Interviewer: The target is a histidine phosphatase family protein from Alphaproteobacteria, or possibly one domain of it: MSAPIYVLRHGETVWNTQHRQQGHRNSPLTARGQEQARRMGMALGACLGEEGADLVSSTQGRAVQTAGIVIGQLGERCLTWTRDARLREIGIGDWEGHTREELLAAGQQAGASRDESDWFLDAPGAEPLEAFAGRIRSFLDGVRLERPLVVVCHGQTSMVLRGIYLGMTPEESLRLDQPQDAFYRLADGKATHIPAQVIEPAF

The starting binder is a nanobody: EVQLVESGGGLVQTGGSLRLSCTASGSLSIFGFLGWYRQVPGTQYELVAGITKGGLTNYEDSVKGRFTISRDNAKNTLYLQMNSLKPEDTGMYYCAGVTKESALGSWGQGTQVTVSS

Backbone model:
């Protein structure tokens, strides 16, 4: 039985609150995003118990910022920490930094023949979906599952990584969810949703 | 409650060296993770180097082999040794830490590093 893979999306960023596409660009975590990362780290620590884990993050700033906060919760249980460019978010070329509404108002065909799950694939200069999936598959092919692996990445990256693990096509994968207050445990051919919220007491 | 104060920045020519210090008002042992971040004007903070309580280090690819993070628990000081400096290393450098009770938090004053050609 191989060790689990934990798949975390970075916490909320400034551009998430503005509904702006980030792609290969970056914006910092909000205060809420930092707390989301801390809560995910706490929940991950509970999953690990006393086990050590390897951690790999995307090279992009929002994922690295999230990883640092998660590591702060894990402490000595984080045995290794690397960055891997194959885990970067899908590139969306000329549409990076924009909202869908701005692109539509400017006369772009932002999703005219697509839905909310894949509208960005039409962006001039976008990374082709098969190339994106290919680099994530390459990452997974190199993983050894002798101990838990923590992956800190992005929305589309999380969806496609989980989809590959489950035997889905890249297109099917883009319809999965991308939570920031929960993460997924991949084990035994299954993806298990693990909530990271702590209900705060009223005053 | 433990404050972190950066120092050691300055103006240096390409190829030169600087050593940054991050002095804590209390024990470094409360931090599960400590990092050096930099901000170039108009951009987000970027983790340049990090170190865990257990001594595991991580570096941004562009600084590997040139920068070394270390900690001296007796002096409650985190260091960043920066060698073979390049103009693209120019920026404001900050240290920050994570405890079990808190995320990164607010950035302090930082220390300016300027690398001239």
């Amino acid at each position: 039985m191989s060790a689990p893979i934990y798949v975390l999306r970075h916490g909320e960023t400034v551009w998430n609150t503005q509904h702006r596409q980030q792609g290969h660009r970056n914006s910092p975590l909000t205060a809420r995003g930092q707390e989301q990362a801390r809560r995910m780290g706490m929940a991950l620590g509970a999953c690990l118990g006393e086990e050590g884990a390897d951690l790999v993050s995307s090279t992009q700033g929002r994922a690295v910022q999230t990883a640092g906060i998660v590591i702060g919760q894990l402490g000595e249980r984080c045995l290794t920490w690397t960055r891997d460019a194959r885990l970067r978010e899908i590139g969306i070329g000329d549409w990076e930094g924009h909202t869908r509404e701005e692109l539509l108002a400017a006369g772009q065909q932002a999703g005219a023949s697509r839905d909310e799950s894949d509208w960005f694939l039409d962006a001039p200069g976008a990374e082709p979906l098969e190339a994106f999936a290919g680099r994530i598959r390459s990452f997974l092919d190199g993983v050894r599952l002798e101990r838990p692996l923590v992956v800190v990445c992005h929305g589309q990256t999380s969806m496609v990584l989980r989809g590959i693990y489950l035997g889905m096509t890249p297109e099917e994968s883009l319809r999965l969810d991308q939570p920031q207050d929960a993460f997924y445990r991949l084990a035994d051919g299954k993806a298990t949703h693990i909530p990271a919220q702590v209900i705060e007491p009223a005053f | 409650e433990v404050q972190l104060v950066e120092s050691g920045g300055g103006l240096v020519q390409t190829g030169g060296s600087l050593r940054l210090s991050c002095t804590a008002s209390g024990s470094l042992s409360i931090f599960g993770f400590l990092g050096w971040y930099r901000q170039v004007p108009g951009t987000q903070y970027e983790l340049v180097a990090g170190i865990t309580k257990g001594g595991l280090t991580n570096y941004e690819d562009s600084v590997k082999g040139r920068f070394t993070i270390s900690r001296d628990n007796a002096k409650n000081t985190l260091y960043l040794q920066m060698n073979s400096l390049k103009p693209e290393d120019t920026g404001m450098y900050y240290c920050a830490g994570v405890t079990k009770e808190s995320a990164l938090g607010s950035w302090g004053q930082g220390t300016q590093v300027t690398v001239s050609s």

Where does it sit?

Designer: Against the target helices bearing Gln34, Arg38, Ile69 and Gln73, and a strand bearing Trp81 and Arg83. Numbering is sequential along each chain, not an antibody scheme. All structures and outcomes here are predictions, with no affinity measurements behind them. Each step edits the parent, the best design so far.

Interviewer: What does K100Y do in CDR3?

Designer: It underperforms the parent in silico. The backbone of binder Lys100 hydrogen-bonds to target Arg38 and Gln73, whereas tyrosine only rests against Gln73. The ring may shift the loop out of bonding position.

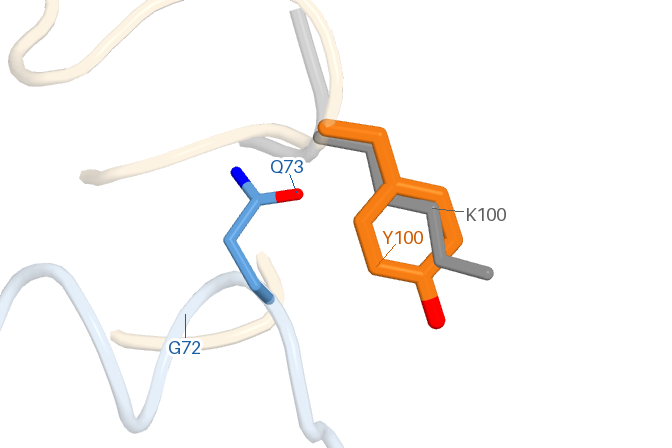
K100Y near target Gly72 and Gln73, with the old side chain gray, the new one orange and target residues blue. Only one of the repeated predictions is pictured each time, with dashes for its possible hydrogen bonds; the text goes by what most predictions agree on, which may be fewer bonds.

Interviewer: And I30S, G54S and S102G together?

Designer: They underperform badly, leaving no reliable pose. In the parent, position 30 has no steady contact, while 54 and 102 only graze target Glu76 and Arg38, so contacts don't explain the drop.

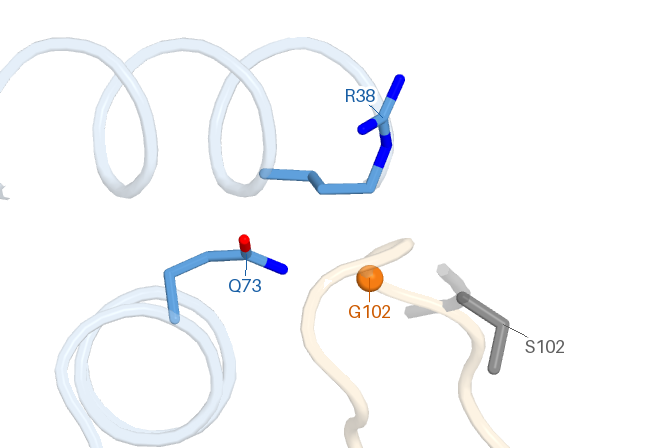
S102G near target Arg38 and Gln73.

Interviewer: What about G54S, A103P and G105F?

Designer: This step outperforms in silico and becomes the parent. In CDR3, Ala103 lay against target Gln34 and Ile69; proline meets Gln34, Glu35 and Arg38. Phe105 covers target Gln65 and Ile69, where glycine had no steady partner. Position 54 still grazes target Glu76. A stiffer loop and more buried surface may outweigh the losses: binder Val98 leaves target Gly72, and the Thr99 and Lys100 backbones lose bonds to target Gln73 and Arg38, respectively. No edit earns the credit alone.

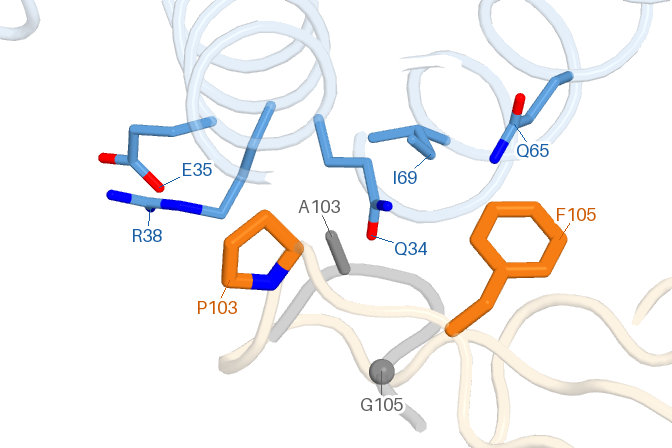
A103P and G105F with target Gln34, Glu35, Arg38, Gln65 and Ile69.

Interviewer: How do F33M, N58S and P103A fare?

Designer: They underperform. Met33 in CDR1 keeps phenylalanine's contacts with target Gly68 and Trp81, and Ala103 keeps proline's. In CDR2, however, Asn58 hydrogen-bonds to the target's Trp81 backbone and to Arg83, while the shorter serine merely touches Trp81. That loss is a plausible cause, though not isolated.

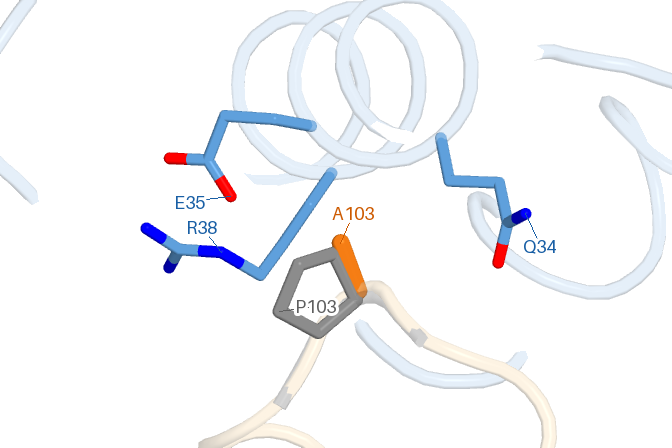
P103A with target Gln34, Glu35 and Arg38.

Interviewer: And T99I, E101S and P103L?

Designer: That variant falls far below the parent, with no dependable pose. Binder Thr99 and Glu101 only skim target Gln73 and Arg38, so I suspect the loss of the closely fitted Pro103.

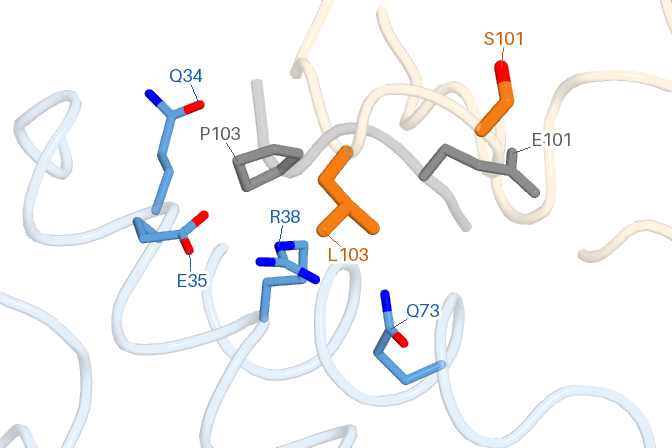
P103L and E101S overlaid on the parent's pose, near target Gln34, Glu35, Arg38 and Gln73.

Interviewer: What about P103E alone?

Designer: It underperforms heavily in silico, and the binder cannot be placed with confidence. Glutamate might seem a partner for target Arg38, but it gives up proline's rigid ring and could repel target Glu35.

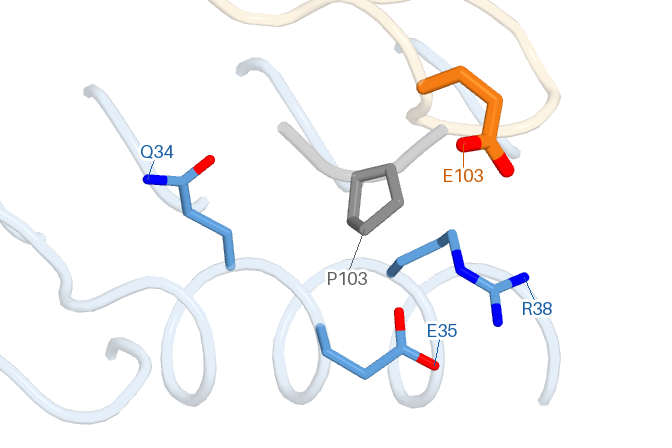
P103E overlaid on the parent's pose, near target Gln34, Glu35 and Arg38.

Interviewer: Y59F, in CDR2?

Designer: It roughly ties, so the parent stays. Either ring just brushes target Arg83, suggesting the hydroxyl matters little.

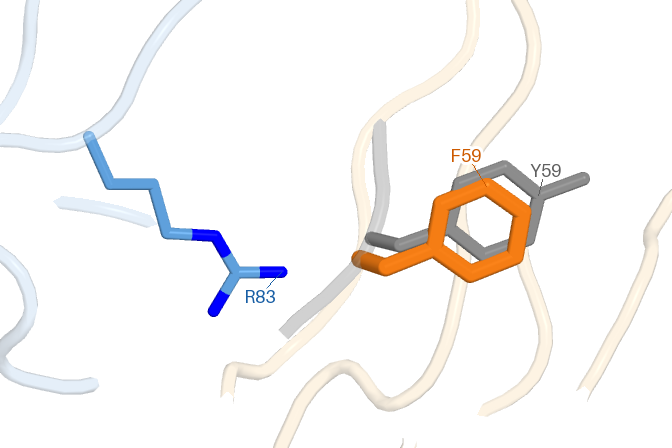
Y59F beside target Arg83.

Interviewer: And Y59F combined with N58I and K100Y?

Designer: Together they underperform by a wide margin, without a trustworthy pose. Isoleucine lacks the amide that lets Asn58 bond to the target strand, and Lys100's backbone bond to target Gln73 is at risk. K100Y already hurt on its own, so the blame may be shared.

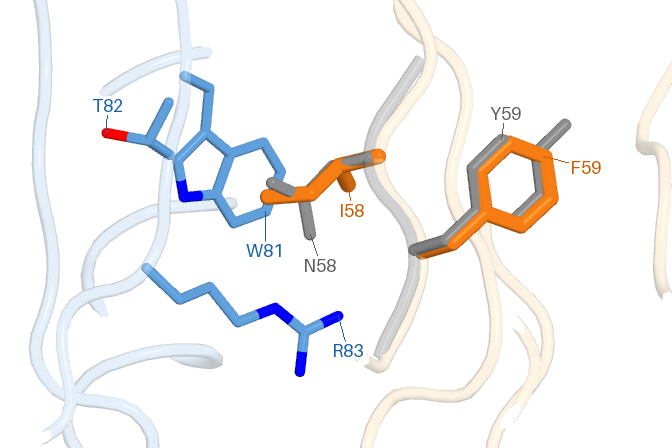
N58I and Y59F overlaid on the parent's pose, beside target Trp81, Thr82 and Arg83.

Interviewer: What comes of Y59P, T99I and F105I?

Designer: They underperform severely, and no convincing pose emerges. Binder positions 59 and 99 had only glancing contacts, but proline could distort CDR2, and isoleucine may not cover target Gln65 and Ile69 as Phe105 does. These effects can't be separated.

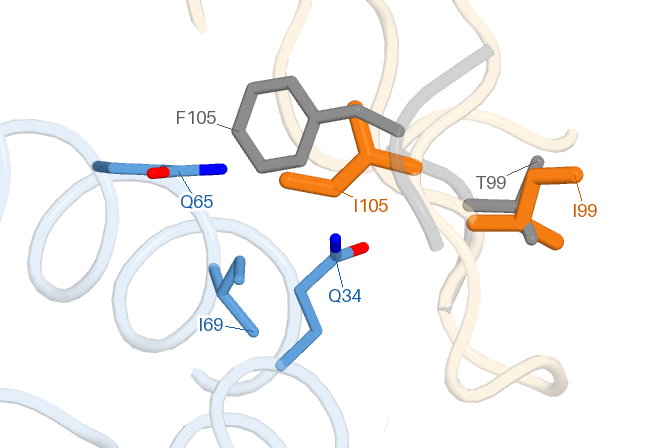
F105I and T99I with target Gln34, Gln65 and Ile69.

Interviewer: And T52S, in CDR2?

Designer: It outperforms the parent by a large margin in silico and is carried forward. Threonine and serine both just graze target Ile71, so contacts don't explain the gain. Dropping a methyl group might let the loop settle more comfortably.

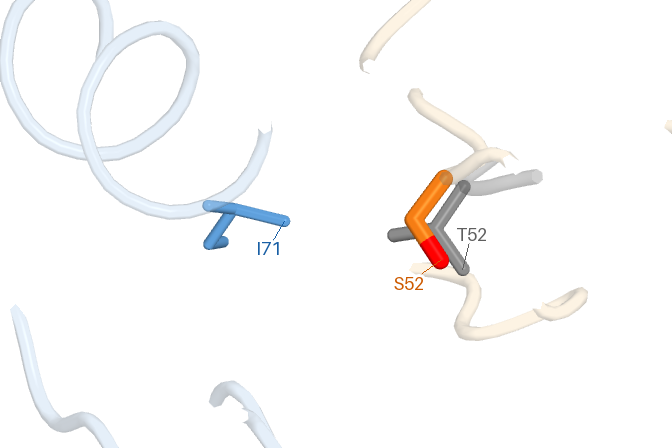
T52S beside target Ile71.

Interviewer: How about G32P, in CDR1?

Designer: It underperforms sharply. Proline presses against target Gly72, which glycine only brushed, but binder Lys100 loses its backbone bond to target Gln73. Proline's constrained backbone may disturb the neighbouring loop.

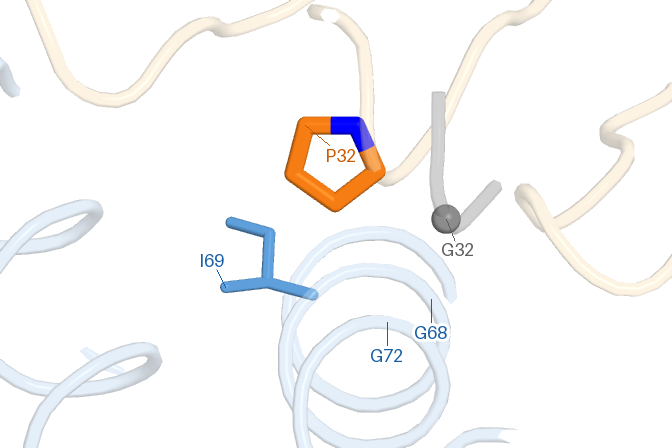
G32P with target Gly68, Ile69 and Gly72.

Interviewer: And P103D?

Designer: The parent far outperforms it. Aspartate keeps none of proline's contacts with target Gln34, Glu35 and Arg38, and binder Lys100 again loses its bond to target Gln73. Both acids fare poorly here, consistent with charge repulsion or a change in loop shape.

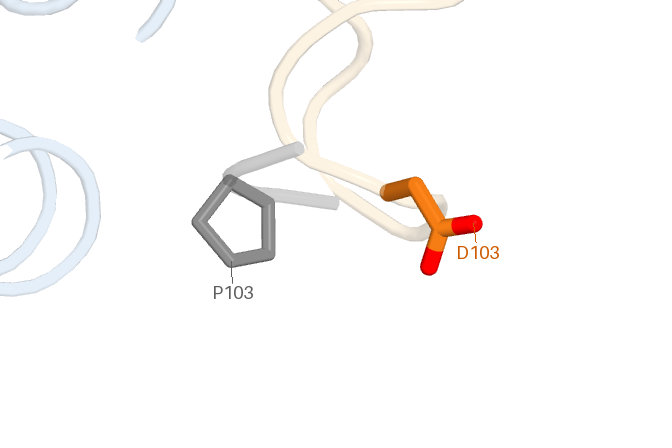
P103D, with the parent overlaid on the variant's pose.

Interviewer: What do G32A, S102N and L104Q do?

Designer: They outperform in silico, giving a new parent. Ala32 sits against target Gly72 without proline's constraint. Gln104 keeps leucine's contacts with target Ala31 and Gln34, and adds hydrogen bonds to Gln34 and the Ala31 backbone, so an amide seems to suit this polar patch. Asn102 loses serine's faint touch on target Arg38. Elsewhere, binder Pro103 gains target Ile69, and binder Leu56 leaves target Leu79. The gain belongs to the set.

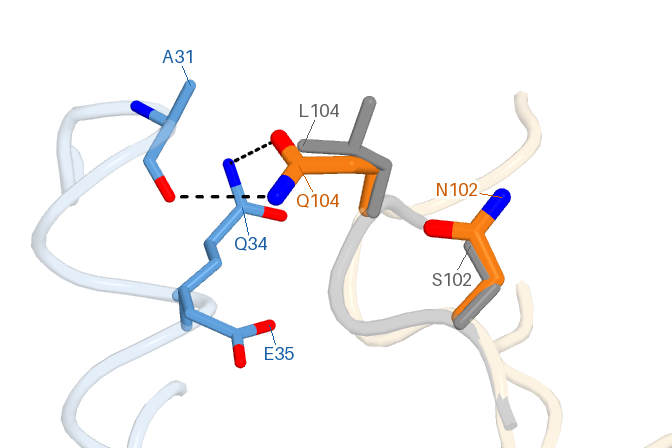
L104Q and S102N with target Ala31, Gln34 and Glu35.

Interviewer: And L34M, S54G and K100R?

Designer: They come out about level and aren't kept. Binder position 34 makes no steady contact either way, and Gly54 gives up serine's contact with target Glu76. Arg100 retains the backbone bond to target Gln73 and adds packing and another bond there, but nears the like-charged target Arg77. Gains and losses may cancel.

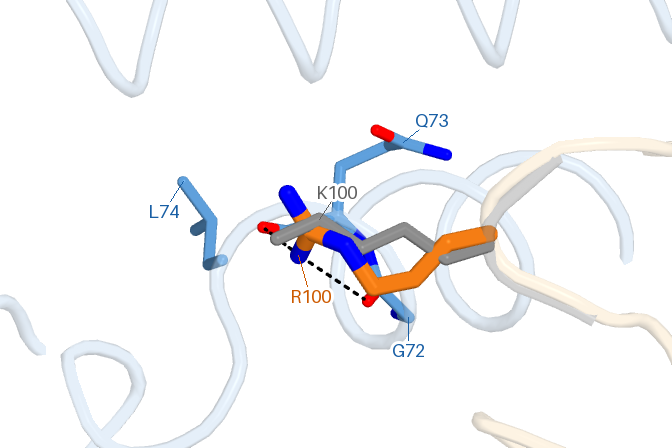
K100R with target Gly72, Gln73 and Leu74.

Interviewer: What if S54G and K100R come with Q104L?

Designer: Then the design underperforms. Binder positions 54 and 100 behave much as before, while Leu104 touches target Ala31 and Gln34 without glutamine's hydrogen bonds. Comparison with the previous step suggests those bonds matter.

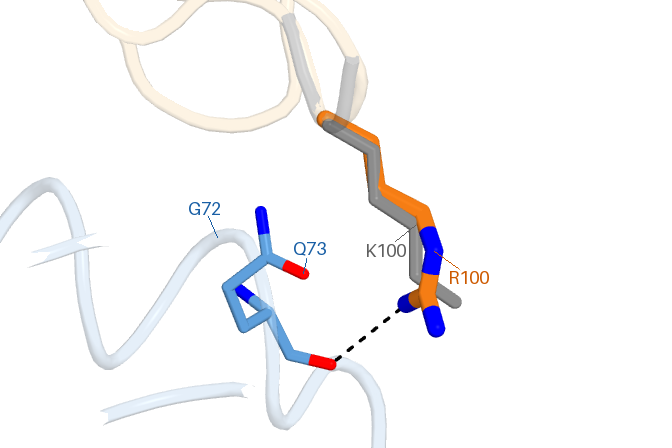
K100R with target Gly72 and Gln73.

Interviewer: E101S by itself?

Designer: It essentially matches the parent, which stays. Both side chains barely reach target Arg38, so this CDR3 charge seems dispensable.

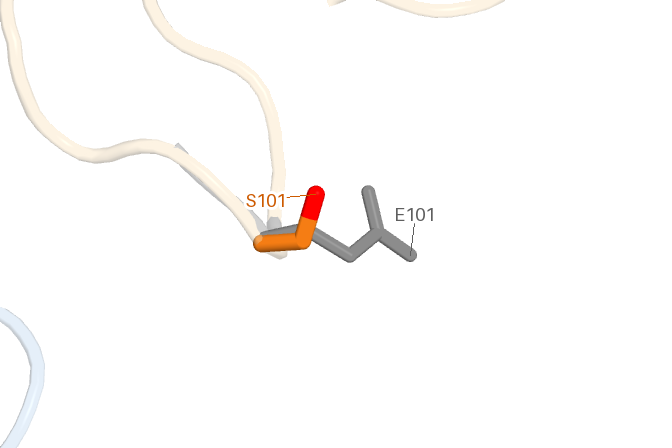
E101S in close-up.

Interviewer: And V98K, E101I and F105S?

Designer: They underperform greatly in silico. Lys98 meets target Ile69 as valine did, but brings a charge to a hydrophobic spot. Position 101 still skims target Arg38. Ser105 loses phenylalanine's cover of target Gln65 and Ile69 and its backbone bond to target Gln34. Binder Gln104's hydrogen bonds also go, as does Asn58's packing against target Arg83. Disrupted packing around Ile69 is a likely cause.

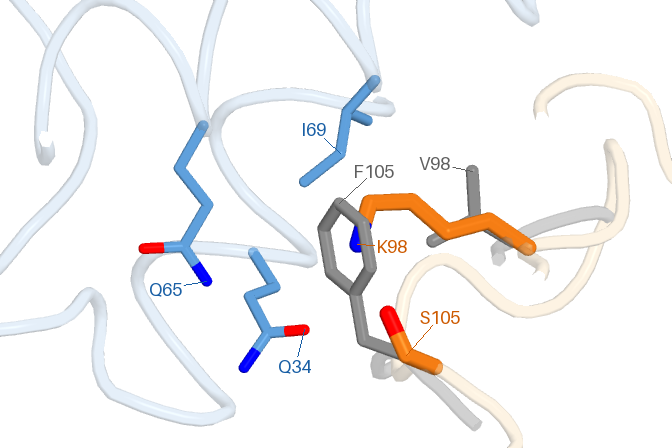
F105S and V98K with target Gln34, Gln65 and Ile69.

Interviewer: Which design is best overall?

Designer: The one carrying G32A, T52S, G54S, S102N, A103P, L104Q and G105F. It far outperforms the start in silico, with a confidently predicted interface: EVQLVESGGGLVQTGGSLRLSCTASGSLSIFAFLGWYRQVPGTQYELVAGISKSGLTNYEDSVKGRFTISRDNAKNTLYLQMNSLKPEDTGMYYCAGVTKENPQFSWGQGTQVTVSS

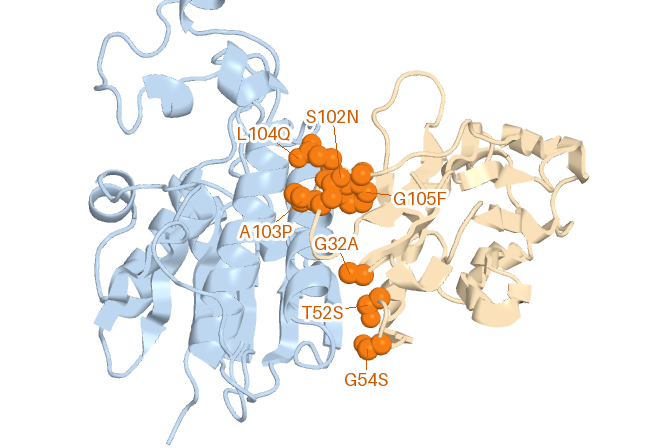
The final complex, with the target pale blue, the binder pale orange and side chains that differ from the start as orange spheres.

Interviewer: So what does this target want from a binder?

Designer: Along the helices, the predictions favor nonpolar Val98, Pro103 and Phe105 around target Ile69, an amide at 104 bonding to target Ala31 and Gln34, and a backbone at 100 that reaches target Gln73. At the strand, they favor binder Phe33 and framework Leu47 against target Trp81, Leu56 against target Cys78 and Thr80, and Asn58 supplying hydrogen bonds. Small residues suit binder positions 32 and 52, with serine clearly preferred to threonine at 52.

They disfavor acids at 103, proline at 32 and tyrosine at 100. Replacing the binder's Asn58, Gln104 or Phe105 also looks costly, though that evidence comes only from combined edits.